The starting design is a 91-residue minibinder that lays its beta sheet against an N-acetyltransferase from Bifidobacterium. Nothing here is measured in a lab: both the structures and the outcomes are computed predictions.

Target: MGSDHRTTSLAVDGPRAAATDGEAKAIKSLLIRDIKDFDQSVPAVVRHDDGTIRPTYIGVWGQDRLIGAALIQPALCVAETLIYRTGTSGVHAAQIREAFAEHAAIIEGIAVVRKHRREGFGSQIKAFCDSWAADHGAELILSIPTNEGARLLNEKAGYTVVPPDGYLTIKVFDAQEQPLHIPYADQRTQDRGTSMWAYKLVGQRTQHFEIGVLTAS

Starting design: MSMEAFKIPYDRGNTEALAIVELLPDGRAYLAVIIERVGPDPFAGYVQHELDPDGRPRLVSQNPDTKKVDPEDLAEIVEQALAIARAVMAR

The predicted pose of the binder on its target:
Amino acid sequence: MGSDHRTTSLAVDGPRAAATDGEAKAIKSLLIRDIKDFDQSVPAVVRHDDGTIRPTYIGVWGQDRLIGAALIQPALCVAETLIYRTGTSGVHAAQIREAFAEHAAIIEGIAVVRKHRREGFGSQIKAFCDSWAADHGAELILSIPTNEGARLLNEKAGYTVVPPDGYLTIKVFDAQEQPLHIPYADQRTQDRGTSMWAYKLVGQRTQHFEIGVLTAS
Amino acid sequence: MSMEAFKIPYDRGNTEALAIVELLPDGRAYLAVIIERVGPDPFAGYVQHELDPDGRPRLVSQNPDTKKVDPEDLAEIVEQALAIARAVMAR
Repeated sequence: MGSDHRTTSLAVDGPRAAATDGEAKAIKSLLIRDIKDFDQSVPAVVRHDDGTIRPTYIGVWGQDRLIGAALIQPALCVAETLIYRTGTSGVHAAQIREAFAEHAAIIEGIAVVRKHRREGFGSQIKAFCDSWAADHGAELILSIPTNEGARLLNEKAGYTVVPPDGYLTIKVFDAQEQPLHIPYADQRTQDRGTSMWAYKLVGQRTQHFEIGVLTAS
Repeated sequence: MSMEAFKIPYDRGNTEALAIVELLPDGRAYLAVIIERVGPDPFAGYVQHELDPDGRPRLVSQNPDTKKVDPEDLAEIVEQALAIARAVMAR
């Protein structure tokens, strides 16, 4: 039987990185539509794959229609929060930025069109992001689930979700495994129960980060 | 993980304080003190010390929000945090 009859069984292309700027634009549009306050500052362009973590729009297509979307990029926003919160400056701040730029990824959002939400595409996109990050040098991947469904998706994907009474802790190291700053802990207390850190260690080894959860006694 | 977090018993309404102690293999310790205020005019102060093996502190860094903490309150919070760190080092 030809491929025409398989299109009714949802022939799937992806998850994969956008191959054209047109695909990146469609992916970005879906994210803007479905994610409240989605950060629109990342241009919808395809960048040459040089094996590093770069802003990358990821899509899933069924019957040539976009059905799922994500954005993965260097976790530089986390680096800036860490630098500000610890009062780090100068060379150490630059080294922290470099560690995150090269070895930490953040998933800025995942969206699946409503018609297809109960079909496992969210999990497929999450798994692709994990593999993509590891293949591009990430040791660490971060996410900020904003609701119960997103929390459950992260947990099923093997992420550690920081509980409302927990503190995300990160320690950063240079290439010689020397610490770049004193231990930092963060709790997103302003929005307890609605915004949570989630993280997963990916790749074969972790040289640049120690990350965990603390609860206070 | 060699880090432990402790609530500092200091409650001035909407302000809370946390000590994070990391023991190092060479007998030193790092102490991070976080002082958070929620509500109107919020802040998150952050003060870090390194303690030598004898428990002597050296200020390593502090962030701009620390300036928003009442100086007497900050001194009391840091004193309690240092006592906690020294107690952890002595275990």

The binder's first strand pairs with the target's tail, with Ala5 and Lys7 making backbone hydrogen bonds to target Ser217. Binder Ile20, Tyr30, Ile34 and Tyr46 cover the target loop from Ile182 to Ala185. Binder Glu22 forms a salt bridge with target Lys171, and binder Asn63 meets a target helix at Arg85. Each candidate is built on, and compared with, the best design so far, called the incumbent.

Q: Does E4I affect how the binder binds the target?

A: It seems to: predicted binding improves, and this becomes the incumbent. On the first strand, Glu4 only grazes target Leu214, and isoleucine makes no lasting contact. Binder Glu22 and Tyr30 pick up contacts with target His181, so any benefit is probably indirect.

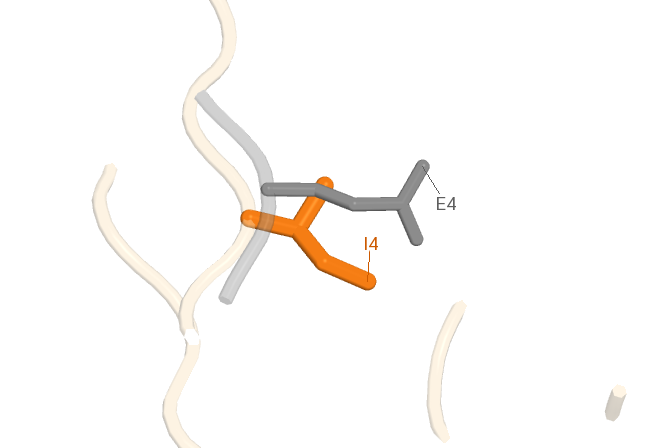
E4I, with the old side chain gray and the new one orange; target residues, blue in close-ups, are too distant to appear here. Here and below, any dashes link polar atoms that lie close in one sampled model; the text counts only contacts that most of the models share.

Q: What happens to binding with F6V+E22Y+A32M?

A: It is predicted to get much weaker. In the incumbent, Phe6 touches target Ser217, Glu22 pairs with target Lys171, and Ala32 sits against target Pro183. The candidate cannot be placed reliably on the target. Lost charge pairing and crowding are both plausible causes.

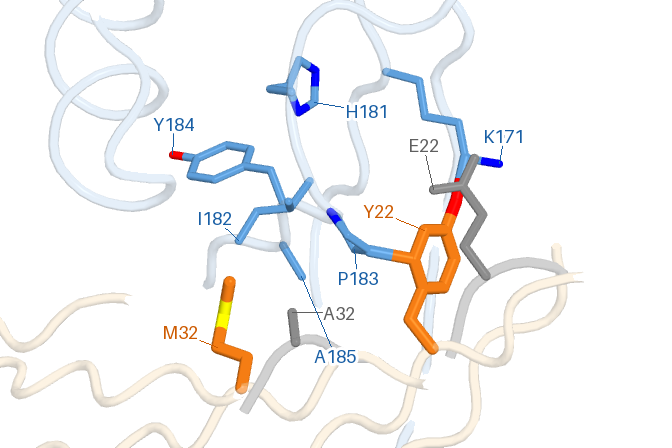
E22Y+A32M beside target Lys171 and the loop from His181 to Ala185.

Q: Does A5Y+L18I make a better or a worse binder?

A: A worse one, by prediction. Tyr5 reaches target Thr169 but gives up alanine's backbone bond to target Ser217, and binder Lys7 loses its bond there too. On the second strand, Ile18 keeps leucine's contact with target Tyr167. The bulky ring may be disrupting the strand pairing.

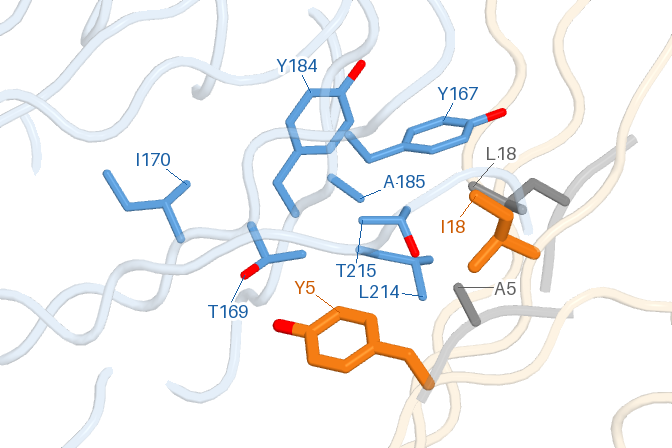
A5Y+L18I with target Tyr167, Thr169 and Leu214.

Q: Where does F6Y+N63S land relative to the incumbent?

A: Far below it in predicted binding. Tyr6 touches target Ser217 as phenylalanine does, though binder Lys7 loses its backbone bond there. In a binder loop, Ser63 still meets target Arg85 but lacks asparagine's hydrogen bond to its backbone, perhaps because serine is too short.

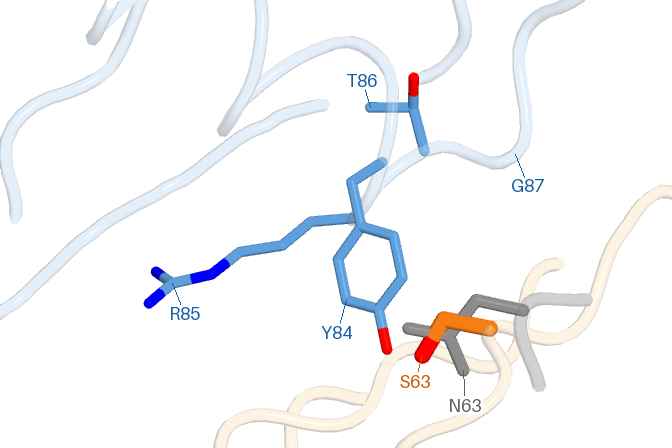
N63S beside target Tyr84, Arg85 and Thr86.

Q: Is binding lost with Q48L+D65Y?

A: Yes, modelled binding declines. On the fourth strand, Leu48 stays against target Pro183 but cannot replace glutamine's hydrogen bond to the backbone of target His181. In the first helix, Tyr65 meets target Tyr84 more fully than aspartate does, apparently without compensating.

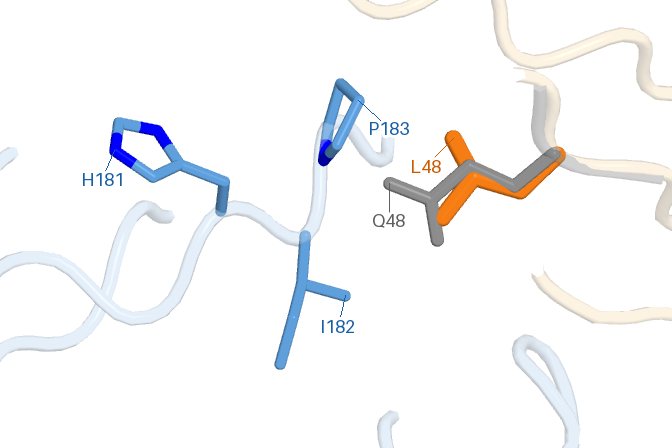
Q48L with target His181, Ile182 and Pro183.

Q: Does A5E+F6A+Y30F have any effect on binding?

A: It seems to: computed binding weakens sharply. Glu5 bonds to the backbone of target Thr215 and Ala216, but the strand pairing with Ser217 disappears, as does Phe6's contact there. On the third strand, Phe30 keeps target His181 and loses Pro183. The unpaired strand is a likely cause, though no mutation is isolated.

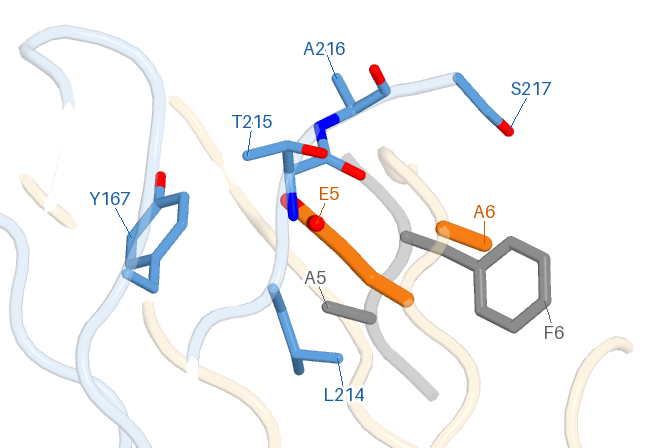
A5E+F6A beside target Tyr167 and the tail from Leu214 to Ser217.

Q: What happens if we go with L18F+Y46N?

A: Predicted binding gets weaker. Tyr46, on the fourth strand, spans target Arg85, Thr86, Pro183 and Tyr184 and bonds to the Pro183 backbone. Asparagine reaches only Arg85, bonding to its backbone instead. Phe18 still touches target Tyr167, so the lost bridge between helix and loop is the likelier explanation.

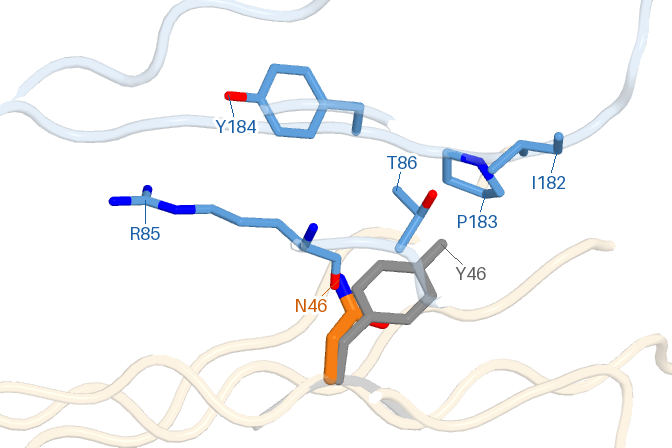
Y46N with target Arg85, Thr86, Pro183 and Tyr184.

Q: Would you judge the binder better or worse with A44I?

A: Worse, according to the prediction. Ala44, on the fourth strand, rests against target Arg85, which the larger isoleucine only brushes. Binder Ile20, Glu22 and Ala32 each lose a contact with the target loop, suggesting that a side chain branched so near the backbone shifts the sheet.

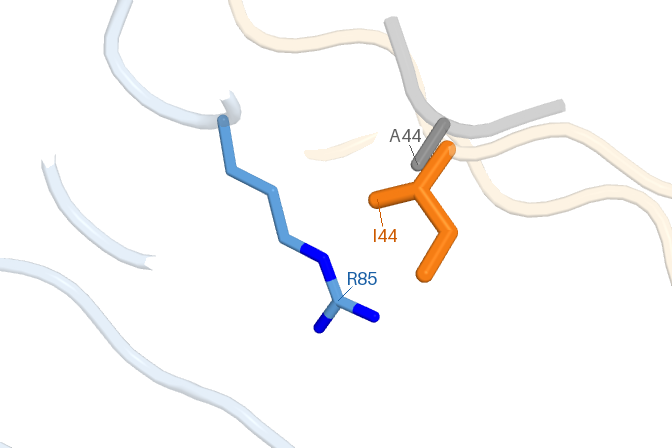
A44I beside target Arg85.

Q: Where does E22L stand against the incumbent?

A: Far below it, as modelled. Leucine touches target Pro183, but it can make neither glutamate's salt bridge to Lys171 nor its hydrogen bond to His181. This lone mutation suggests that hydrophobic contact is a poor substitute for polar pairing at this second-strand position.

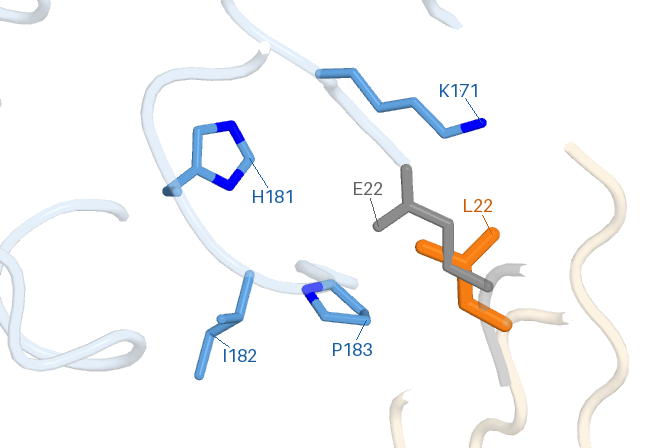
E22L with target Lys171, His181 and Pro183.

Q: Is binding lost with S2N+S61R?

A: No, a gain is predicted, and both mutations join E4I in the incumbent. On the fifth strand, Ser61 hardly reaches target Thr86 and Gly87, whereas the long arginine lies against target Ile182. Position 2 has no stable contact before or after, so Arg61 is the more plausible contributor, though it is not tested alone.

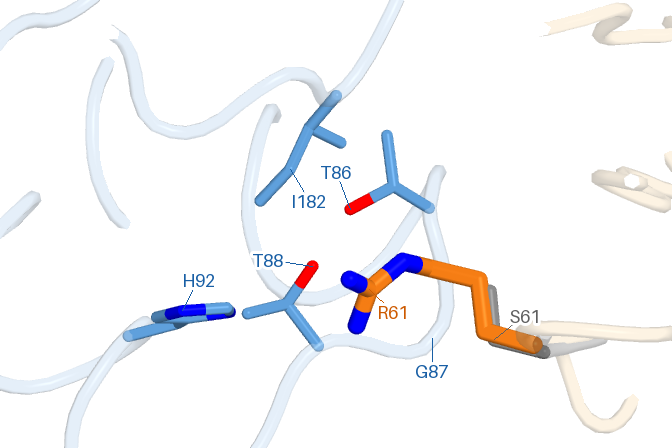
S61R with target Thr86, Gly87, His92 and Ile182.

Q: Does M1S+Y46F+E72D change how well the binder binds?

A: It seems to: predicted binding weakens. Lacking the hydroxyl, Phe46 keeps target Arg85 and Thr86 but loses the hydrogen bond to Pro183 and the packing on that loop. Ser1 also drops methionine's contacts with target Glu210 and Ile211. Either loss could matter, while binder position 72 makes no lasting contact in either form.

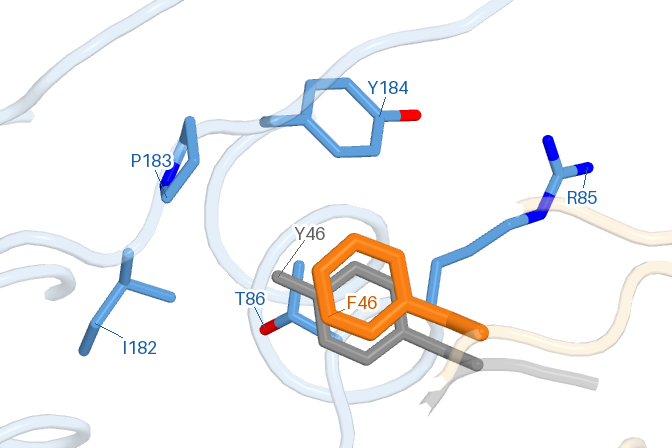
Y46F with target Arg85, Thr86, Pro183 and Tyr184.

Q: What becomes of binding with F6Q+I20T+E22K?

A: It is expected to get far weaker. No dependable model of the complex emerges, leaving only the old contacts as a guide. Lys22 would put a positive charge beside target Lys171, and threonine would shrink the hydrophobic surface that Ile20 offers target Pro183, Tyr184 and Ala185. The ring that touches target Ser217 is also gone.

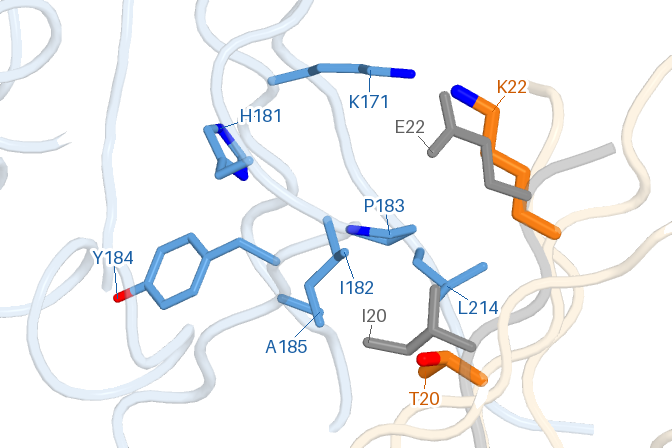
I20T+E22K near target Lys171 and the loop from His181 to Ala185.

Q: Is the binder better or worse for M3I+F6Y+Q62G?

A: Worse, as computed. On the first strand, Met3 touches target Thr169 and Pro183, while the branched isoleucine meets Leu214 instead. Binder Ile20 and Tyr46 also lose their packing against Pro183. Contacts at binder positions 6 and 62 change little, which hints at position 3, although glycine could also loosen the fifth strand.

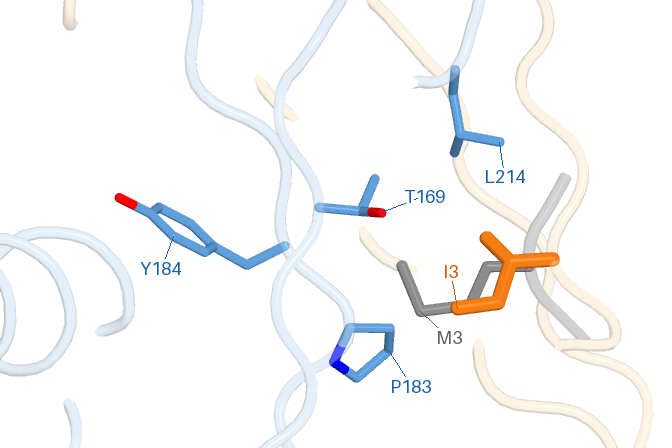
M3I with target Thr169, Pro183 and Leu214.

Q: Where does E22G+D65Y land relative to the incumbent?

A: Far below it in the prediction. Glycine gives up all of Glu22's contacts with target Lys171 and His181, and it generally suits strands poorly. Tyr65 gains packing and a hydrogen bond with target Tyr84, but the result resembles that of E22L, pointing again to the missing glutamate.

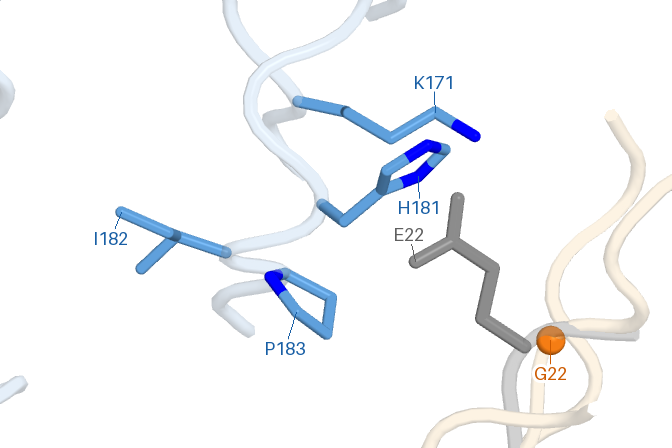
E22G with target Lys171 and His181.

Q: Is binding lost with I4E+G13P+A44Y?

A: No, predicted binding rises, and this candidate becomes the incumbent. Tyr44 keeps alanine's contact with target Arg85 and adds a hydrogen bond to the backbone of target Ala185, so a flat ring may fit where isoleucine does not. Neither the restored Glu4 nor Pro13 holds a target contact, though proline might help by stiffening its loop.

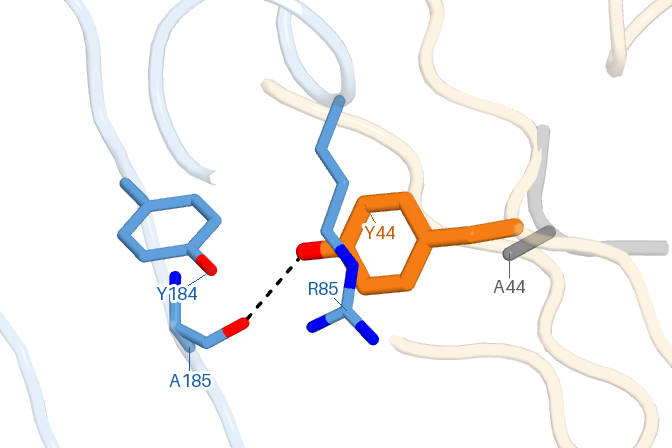
A44Y with target Arg85, Tyr184 and Ala185.

Q: Does M3F+N63D affect binding?

A: It seems to: modelled binding weakens greatly. In the incumbent, Met3 nestles among target Thr169, Lys171, Pro183 and Leu214, and Asn63 bonds to the backbone of target Arg85. The candidate has no trustworthy placement, so explanations are tentative: a rigid ring may not fit, and aspartate lacks asparagine's hydrogen bond donor.

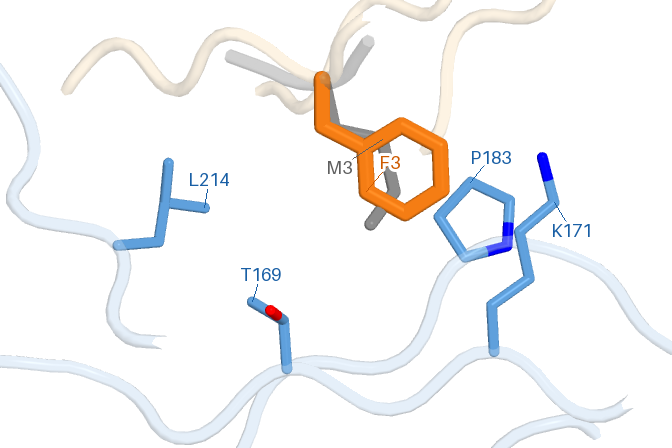
M3F among target Thr169, Lys171, Pro183 and Leu214.

Q: What happens to binding with F6Y+Y44F?

A: Nothing really; it is predicted to be roughly unchanged, and the incumbent stays. Tyr6 keeps the contact with target Ser217. Phe44 loses the hydrogen bond to target Ala185 but lies against Arg85 and Tyr184, suggesting that the ring matters more here than its hydroxyl.

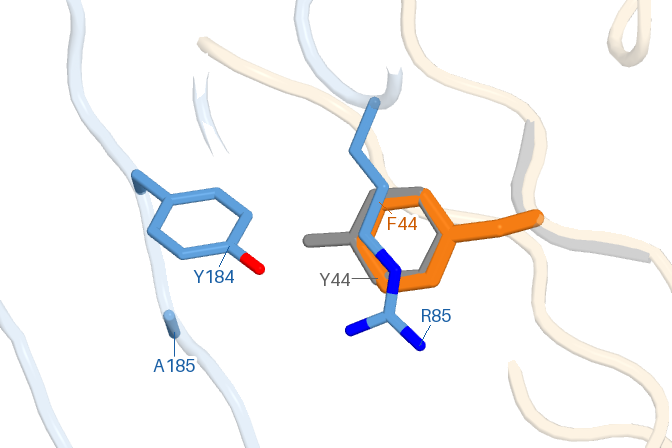
Y44F with target Arg85, Tyr184 and Ala185.

Q: Which design ranks highest overall?

A: The one carrying S2N+G13P+A44Y+S61R, with position 4 back at glutamate. Its predicted binding is far better than that of the start, and its interface is modelled with confidence.

Final design: MNMEAFKIPYDRPNTEALAIVELLPDGRAYLAVIIERVGPDPFYGYVQHELDPDGRPRLVRQNPDTKKVDPEDLAEIVEQALAIARAVMAR

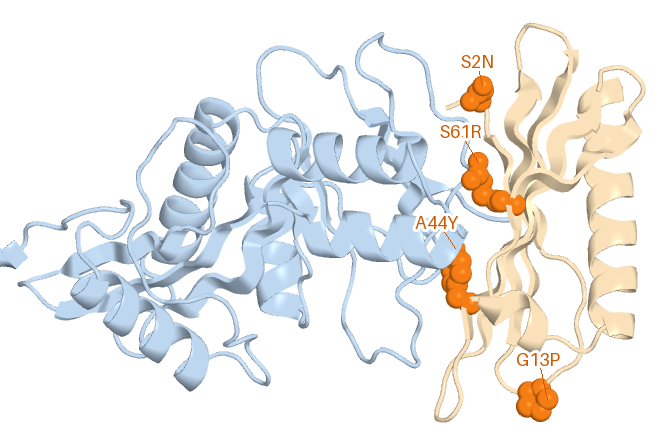
The final complex, with the target pale blue, the binder pale orange and the side chains that differ from the start as orange spheres.

Q: What does this target want from a binder?

A: The predictions favor a sheet that pairs with the target's tail and covers its loop from His181 to Ala185. The clearest preference is for binder Glu22, facing target Lys171 and His181. The rest comes mostly from combined mutations and is less certain. On the first strand, a small Ala5 appears to permit backbone pairing with target Ser217, between a flexible Met3 and an aromatic residue at 6. Hydrophobic Ile20 and small Ala32 sit against the target loop, and a long Arg61 reaches target Ile182. Binder Tyr46, Gln48 and Asn63 supply hydrogen bonds to the target's backbone, while either tyrosine or phenylalanine at 44 suits target Arg85.

The predictions disfavor removing or reversing the charge at binder position 22, enlarging position 5, placing isoleucine at 44, replacing Met3 with a branched or aromatic side chain, and giving up the hydrogen bonds made at 46, 48 and 63.